The surface covered by this binder was made mostly of exposed strands from two stretches of a bacterial serine protease. One stretch ran from a cluster of lysines and arginine into small and nonpolar residues, while the other offered hydrophobic side chains and open backbone groups.

The target sequence, which may be a single domain of the protease: MSGLVTVIPTVRESVTAILRLHVVKPETVKKGKARPASIGAALAGSAFCVVADRYLVTAFHILNDGKPRDPKDKFYAFVVPQNGDHAFHFPVVSFPVERSDLDIAILEVGPCATAGVHIPAIPVSFDAHADGTRVGTLGFPAPEIAGINLDQQGNYRGGQFFLKSHANEGIVSAQYVIGGVQVYELNVGWHHGESGGPIVTLTDQPVAFSLMQHYRNVKSPHGVVAGPHRGCGLSMVRREITALGIPKAIGV

The starting design, a 65-residue minibinder: GKKYVVKLKSFPVVIMKKLDELVDYIEDEIEEDPSIVKIIVSNLQFDKDDGRWYVNLYIYSLQEQ

Backbone model:
């Protein structure tokens, strides 16, 4: 009932893949000849929805490999409905929260062009979750892009890629506060593309309380740490989340 | 010694007015990054509305593990 098999169907559609489109080379002239522009496409990570059809939480580092976001980059959230093999895209229209110090960002999405396609929300918990808490993670590891079609303004209008979210089950191995930052270490790891996906409780009412962050060689308030994968608690952005009207989870 | 693996470096969409510009693009990439070992050309399409060619490249390089 509260195991991963029952939790996955309730949260999977709230977890998205994130596409980044960025200018690799502008159109220019080199050696007296025109050189074509190129747009890079990356399935840069995962995110999860905390206000239906509107706000997604993700890792800051997926926006530009840990550097500040380039304002010219375009982002899209992809939803794969449980009963379908087709992904639907939602444009990211703003970035109301970008916390490089915590490796957390919050994205605002606009509507999907296809009517009737929605992203449901996962409730958020700001509570401390003790060592031994059973958890699930969901994200999109190592996805593949076969092709991307763009319009004249460089907007995404279609593509071919393989997207399947992966779930893992584990526990909070250690929860602690260091340098004012709430940290959760898990006994399970994740791949690069899963960064930004949620860490949820395995209960009758699953809640997201943390996210998968890229652990290796990423600076944090407590320094560089070798060892198990971790995420910062969503409590660290409680003020921002509350300001955006994200509903709090009840008692978990 | 250090270990090196072949990994996907990038997969840009190249946007061209003429197809022969693709060769120049690829030559520039190889010149700029000698660690590139493989480039796969994929999904070549012509957009009649803007008069341009679009191609996806998969660029692989030797990267330190």
């Amino acid at each position: 009932m509260s195991g991963l098999v029952t939790v996955i169907p309730t949260v999977r559609e709230s977890v998205t893949a994130i596409l980044r489109l960025h200018v690799v080379k502008p159109e220019t002239v080199k050696k007296g000849k025109a050189r074509p522009a190129s747009i890079g496409a990356a399935l840069a990570g995962s995110a999860f929805c905390v206000v239906a059809d509107r706000y997604l939480v993700t890792a800051f580092h997926i926006l530009n490999d840990g550097k500040p976001r380039d304002p010219k980059d375009k982002f899209y959230a992809f939803v794969v409905p449980q009963n379908g093999d087709h992904a639907f895209h939602f444009p990211v229209v703003s970035f109301p929260v970008e916390r490089s110090d915590l490796d957390i960002a919050i994205l605002e999405v606009g509507p999907c062009a296809t009517a009737g396609v929605h992203i449901p929300a996962i409730p958020v918990s700001f509570d401390a979750h003790a060592d031994g808490t059973r958890v699930g993670t969901l994200g999109f590891p190592a996805p593949e892009i076969a092709g991307i079609n763009l319009d004249q303004q460089g907007n995404y209008r279609g593509g071919q890629f393989f997207l399947k979210s992966h779930a893992n089950e584990g526990i909070v191995s250690a929860q602690y506060v260091i340098g004012g930052v709430q940290v959760y270490e898990l006994n399970v790891g994740w791949h690069h593309g899963e960064s930004g996906g949620p860490i949820v409780t395995l209960t009758d009412q699953p809640v997201a309380f943390s996210l998968m962050q890229h652990y290796r060689n990423v600076k944090s308030p407590h320094g560089v740490v070798a060892g198990p994968h971790r995420g910062c608690g969503l409590s660290m952005v409680r003020r921002e989340i509350t300001a955006l009207g994200i509903p709090k989870a009840i008692g978990v | 010694g250090k270990k090196y693996v072949v990994k996907l470096k990038s997969f840009p969409v190249v946007i061209m007015k003429k197809l022969d510009e693709l060769v120049d693009y690829i030559e520039d990439e190889i010149e700029e990054d000698p660690s590139i070992v493989k480039i796969i050309v994929s999904n070549l399409q012509f957009d009649k509305d803007d008069g341009r060619w679009y191609v996806n490249l998969y660029i692989y390089s030797l990267q330190e593990q």

All structures and binding effects described here were predicted by a model, and none is an experimental finding.

In the starting complex, the binder's first strand paired with the target, with Val13 and Ile15 making backbone hydrogen bonds to target Ile39 and Ala37. The binder's helix presented Tyr25 and a row of acidic residues to the basic stretch, and its fourth strand lay along the other stretch. Each mutant was compared with the baseline, meaning the best design up to that point.

I15F, in the binder's first strand, caused a large predicted loss. Ile15 had hydrogen-bonded to target Ala37 through its backbone, and with phenylalanine the model could not place the binder reliably. Phenylalanine has the same backbone groups, so the likelier trouble was a ring too bulky for the strand pairing or the binder's own fold.

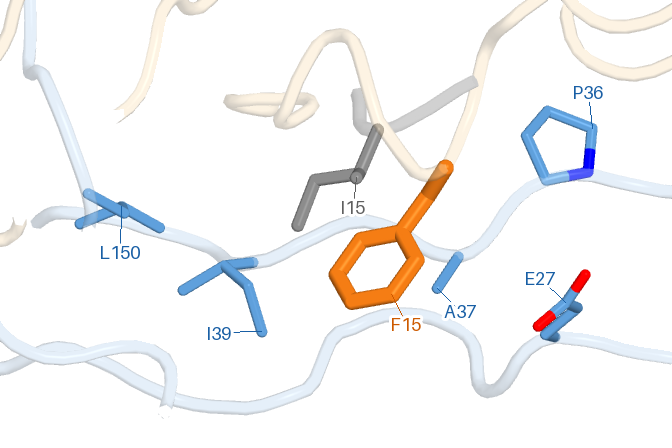
I15F overlaid on the earlier design's pose near target Pro36, Ala37 and Ile39, with the old side chain gray, the new one orange and target residues blue. Dashes in these pictures mark polar contacts in a single prediction; a bond that most other predictions lack is treated as absent in the text.

With Y54Q, in the fourth strand, the modelled interface improved. Tyrosine had only grazed target Asp151, whereas glutamine lay against target Leu150 and hydrogen-bonded to its backbone. A flexible side chain ending in an amide is well suited to reaching an exposed peptide group, which probably explained the gain. This mutant became the baseline.

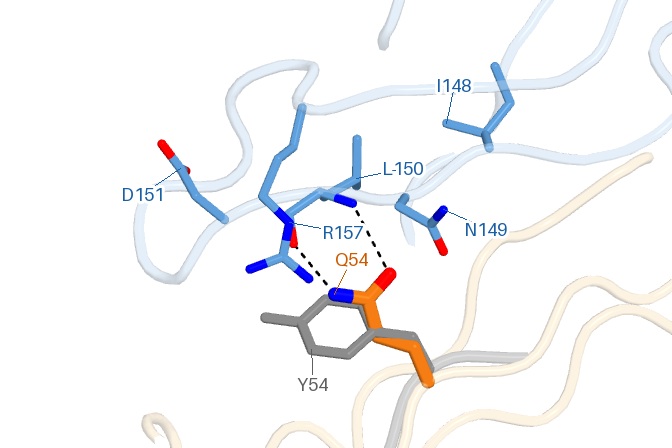
Y54Q beside target Asn149, Leu150 and Asp151.

F11T, in the first strand, left the prediction about level. Phenylalanine had rested on target Ala41, Ile145 and Ile148, while the smaller threonine only brushed target Ile39 and Ala41. Binder Tyr58 also traded its hydrogen bonds to the backbone of target Ile145 and Ala146 for one to Gly147. The contacts did not explain why the lost packing cost so little, and Phe11 stayed.

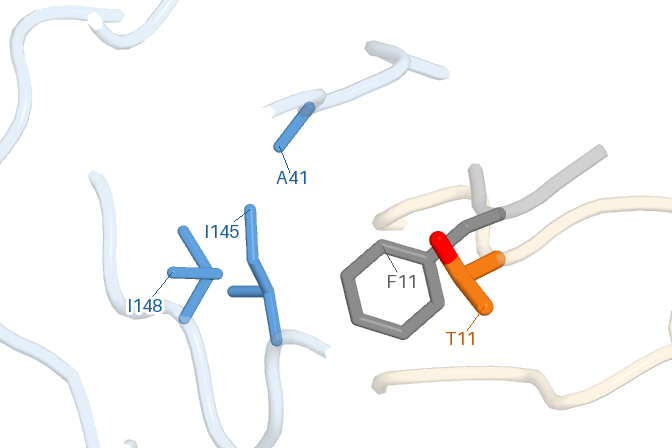
F11T with target Ala41, Ile145 and Ile148.

The loop change N43Y made no appreciable difference in silico. A hydrogen bond from asparagine to target Asn149 gave way to tyrosine packing against target Gly147, and binder Tyr25 lost its contact with target Lys25. These gains and losses may have roughly cancelled, and the change was not kept.

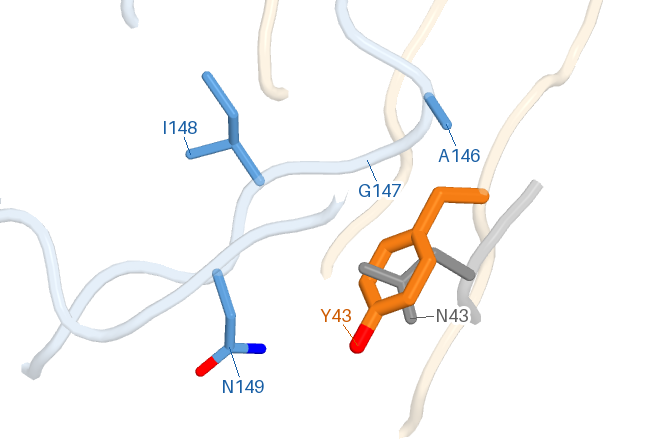
N43Y next to the target segment from Ala146 to Asn149.

By the model, F11Y was about as likely to bind as the baseline. Tyrosine preserved the ring's contacts with target Ala41 and Ile145, though not with Ile148. Its hydroxyl gained no hydrogen bond to the target, so the added polarity apparently offered nothing, and phenylalanine was retained.

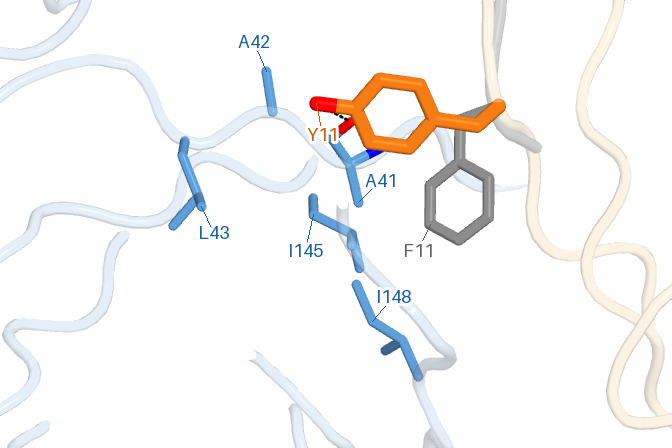
F11Y among target Ala41, Leu43, Ile145 and Ile148.

The modelled interface deteriorated sharply with Y25E, in the binder's helix. Tyrosine had lain across target Lys25, Pro36 and Ser38 and hydrogen-bonded to the serine, but the glutamate mutant yielded no trustworthy complex. An acid might look attractive beside a lysine, yet charge seemingly could not replace the ring's broad packing surface. Repulsion from the helix's other acids may have added to the cost.

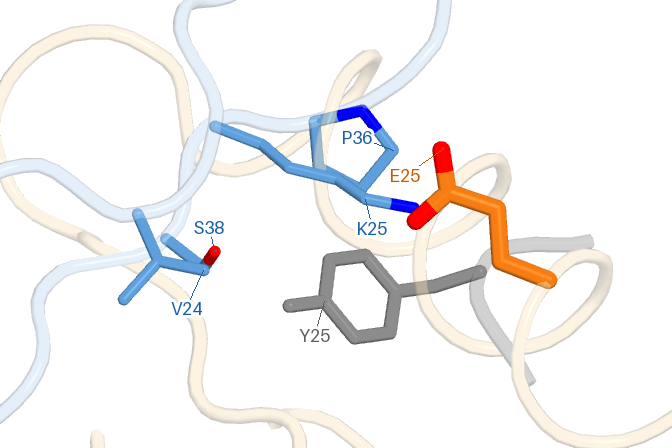
Y25E superimposed on the earlier design's pose, with target Lys25, Pro36 and Ser38.

Q54M underperformed the baseline in silico. Methionine still lay against target Leu150, but glutamine's hydrogen bond to that residue's backbone was gone. Because the two side chains are similar in length and flexibility, the comparison suggested that the amide was the useful part of binder Gln54, which remained.

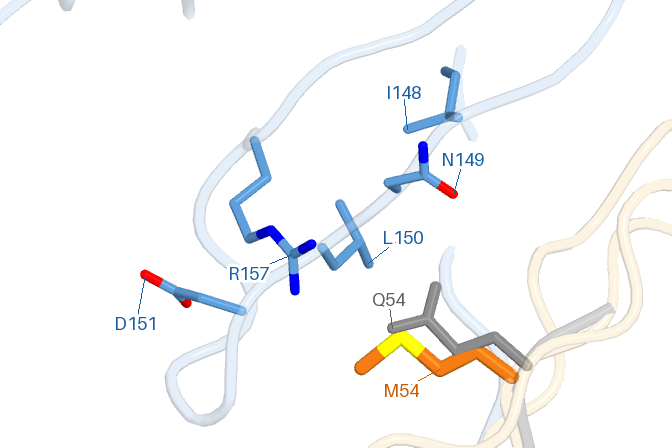
Q54M near target Asn149, Leu150 and Asp151.

F11W brought neither a predicted gain nor a loss. Tryptophan covered target Ala41, Ile145 and Ile148, just as phenylalanine had. This nonpolar patch appeared to have room for a larger ring without rewarding it, in keeping with its tolerance of threonine and tyrosine. The baseline was unchanged.

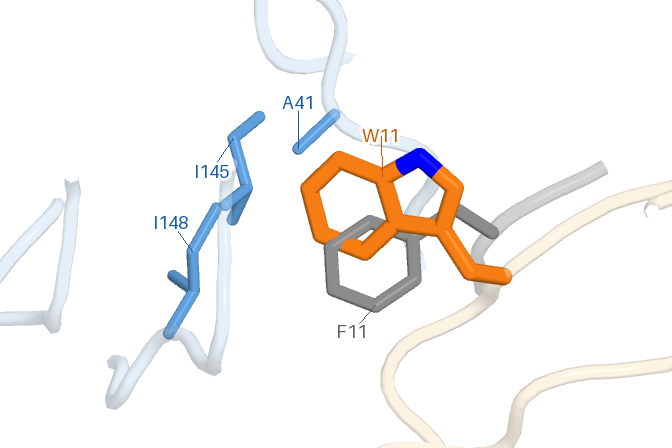
F11W against target Ala41, Ile145 and Ile148.

Y25R made the design less likely to bind, by the model. Arginine kept the hydrogen bond to target Ser38 and the contact with target Lys25, but gave up tyrosine's packing on Pro36 and Ser38 and put a positive charge beside the lysine. Elsewhere, binder Asn43 gained a hydrogen bond to the backbone of target Ile148, and binder Asn56 lost contact with target Gly147. Reduced packing and charge repulsion were plausible reasons for the decline.

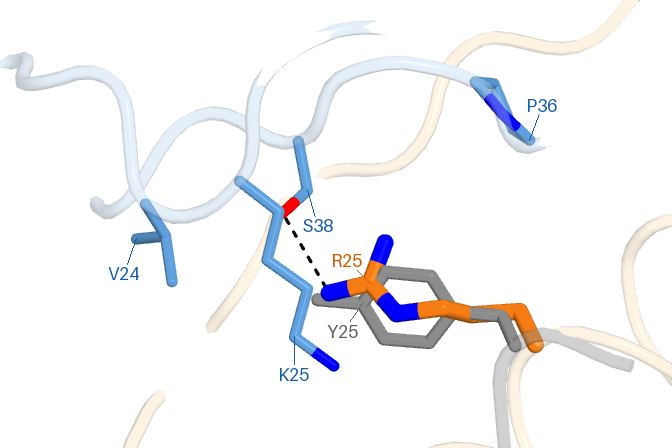
Y25R with target Val24, Lys25, Pro36 and Ser38.

A large predicted loss followed Y25D. Tyrosine's contacts with target Lys25, Pro36 and Ser38 could not be compared with new ones, because no dependable binding arrangement emerged. Aspartate is short as well as charged, and its result fitted the inference from glutamate and arginine that this site suited a broad, uncharged ring.

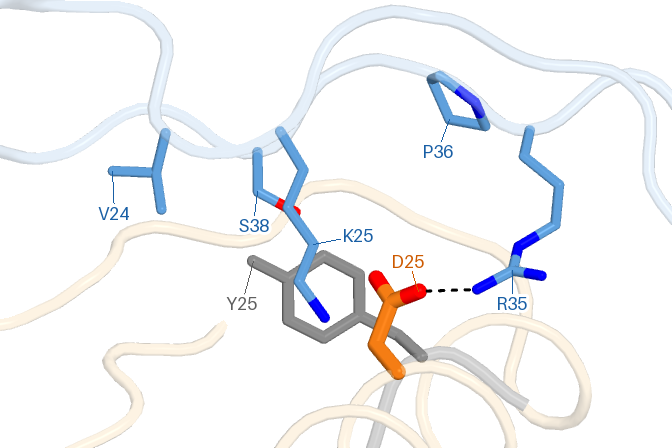
Y25D placed on the earlier design's pose, near target Lys25, Arg35, Pro36 and Ser38.

Y58K, in the fourth strand, outperformed the baseline in silico. Tyrosine had hydrogen-bonded to the backbone of target Ile145 and Ala146, while lysine made only glancing contact with target Glu144 and Ile145. Binder Asn56 also stopped packing against target Gly147. Attraction between the lysine and Glu144 may have helped, but the contacts alone did not account for the gain. The change was carried forward alongside Y54Q.

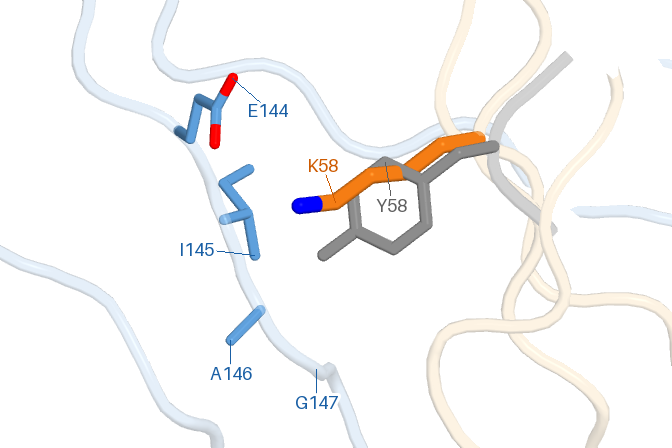
Y58K beside target Glu144, Ile145, Ala146 and Gly147.

Q54M, now made with binder Lys58 in place, again gave a predicted loss. Methionine touched target Asn149 as well as Leu150, but could not reproduce glutamine's hydrogen bond to the Leu150 backbone. Wider packing apparently did not compensate for that polar interaction, so glutamine was kept.

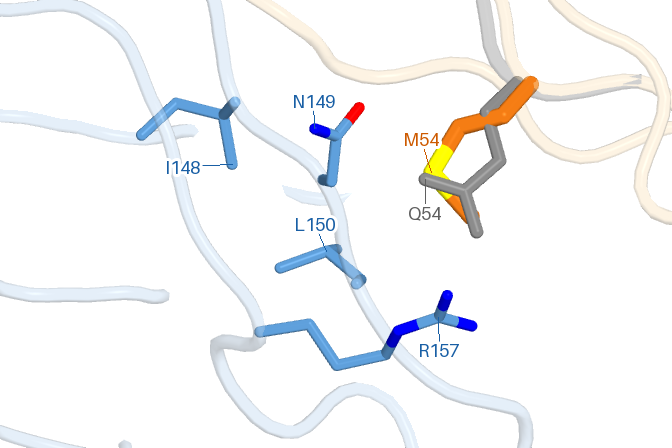
Q54M with target Ile148, Asn149, Leu150 and Arg157.

With P12V, in the first strand, the modelled interface improved greatly. Proline had only skimmed target Ser38, Ile39 and Gly40, and valine made similarly faint contact with target Val24, Ile39 and Gly40, so side-chain contacts offered little explanation. The backbone was a more plausible cause: proline restricts its geometry and lacks an amide hydrogen, whereas valine favors an extended strand. A more regular strand could have paired better with the target. P12V joined the baseline.

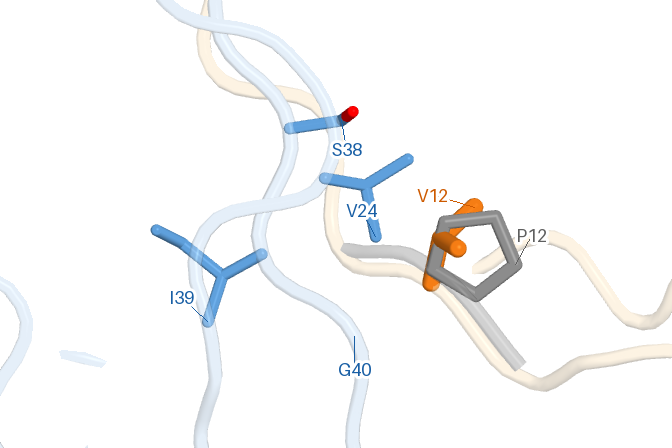
P12V near target Val24, Ser38, Ile39 and Gly40.

The helix change D24E was essentially neutral in the model. Like aspartate, glutamate formed salt bridges with target Lys33 and Arg35 and leaned against the arginine. Those long, flexible partners could presumably adjust to an acid of either length. Binder Asp24 was retained.

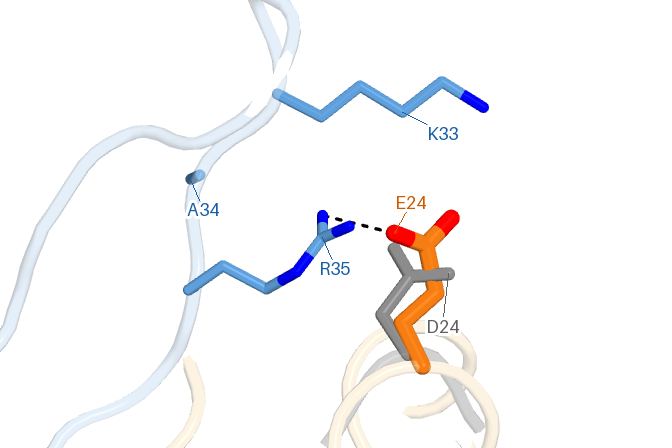
D24E facing target Lys33, Ala34 and Arg35.

V13M performed on a par with the baseline in silico. The backbone hydrogen bond to target Ile39 survived, as did packing against target Ile148 and Leu150, and methionine also reached across to target Ile39 and Ala41. The extra contact may have been offset by methionine's greater flexibility and weaker preference for strands. Valine stayed.

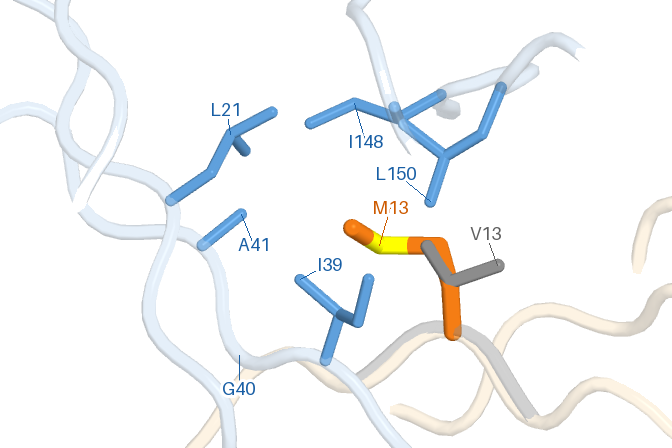
V13M among target Ile39, Ala41, Ile148 and Leu150.

With Q54D, the modelled interface deteriorated. Glutamine's packing and hydrogen bond at target Leu150 disappeared, and aspartate found no lasting contact with the target, probably because it was too short. Binder Asp47 also lost its salt bridge to target Arg157, although binder Asp50 gained a hydrogen bond to target Gln152. The change was dropped.

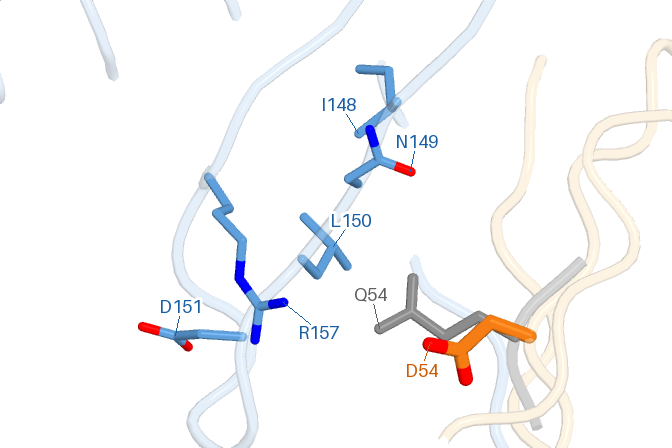
Q54D near target Leu150, Asp151 and Arg157.

The fourth-strand mutant N56E was less likely to bind than the baseline, by the model. Glutamate kept asparagine's hydrogen bond to the backbone of target Ile148 and added packing against target Gly147. Binder Phe11 exchanged contact with target Gly147 for Ala41, and binder Val13 lost target Ile148. Meanwhile, binder Val12 gained packing on target Ile39, and binder Asp50 a hydrogen bond to the backbone of target Gln152. These mixed shifts gave no clear cause, though partly burying a charge may have been costly. Asparagine remained.

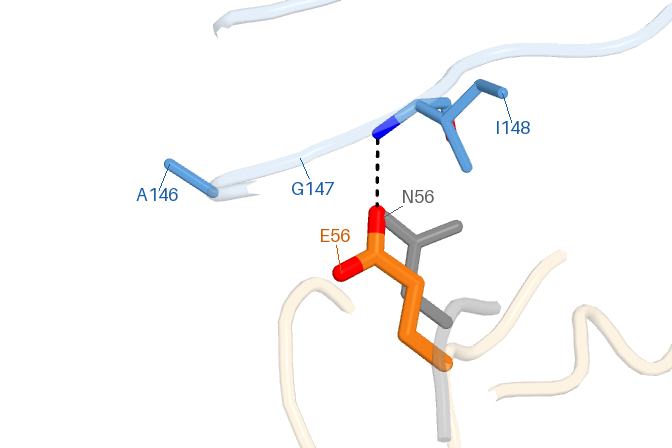
N56E alongside target Ala146, Gly147 and Ile148.

The best design overall was P12V+Y54Q+Y58K, which showed a large predicted gain over the start and a confidently modelled interface.

Its sequence: GKKYVVKLKSFVVVIMKKLDELVDYIEDEIEEDPSIVKIIVSNLQFDKDDGRWQVNLKIYSLQEQ

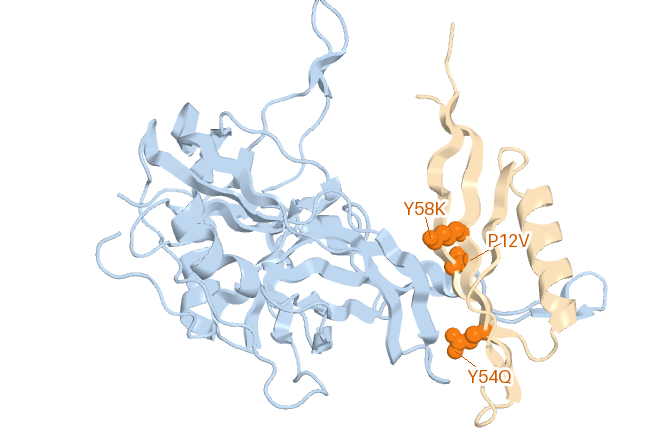
The whole final complex, with the target pale blue, the binder pale orange and the side chains changed by P12V+Y54Q+Y58K as orange spheres.

Taken together, the predictions favored a binder whose first strand paired with the target backbone, with binder Phe11, Val13 and Ile15 bonded to target Ala41, Ile39 and Ala37. Along that strand, valine was much preferred to proline at position 12, and isoleucine to phenylalanine at position 15. Position 11 accepted threonine or any of the rings tried, and position 13 accepted valine or methionine, with no reward for extra bulk.

On the binder's helix, the predictions favored tyrosine at position 25, lying over target Lys25, Pro36 and Ser38. Around it, binder Asp24, Asp28, Glu29 and Glu32 met the positive charges of target Lys25, Lys30, Lys33 and Arg35. Of these acids only position 24 was varied, and either length served.

On the fourth strand, the model preferred neutral amides able to reach the target backbone, with binder Gln54 at target Leu150 and binder Asn56 at target Ile148. It also preferred lysine to tyrosine at binder position 58, near target Glu144. The binder residues to avoid, by these predictions, were proline at 12, phenylalanine at 15, an acid or arginine at 25, tyrosine, methionine or aspartate at 54, and glutamate at 56.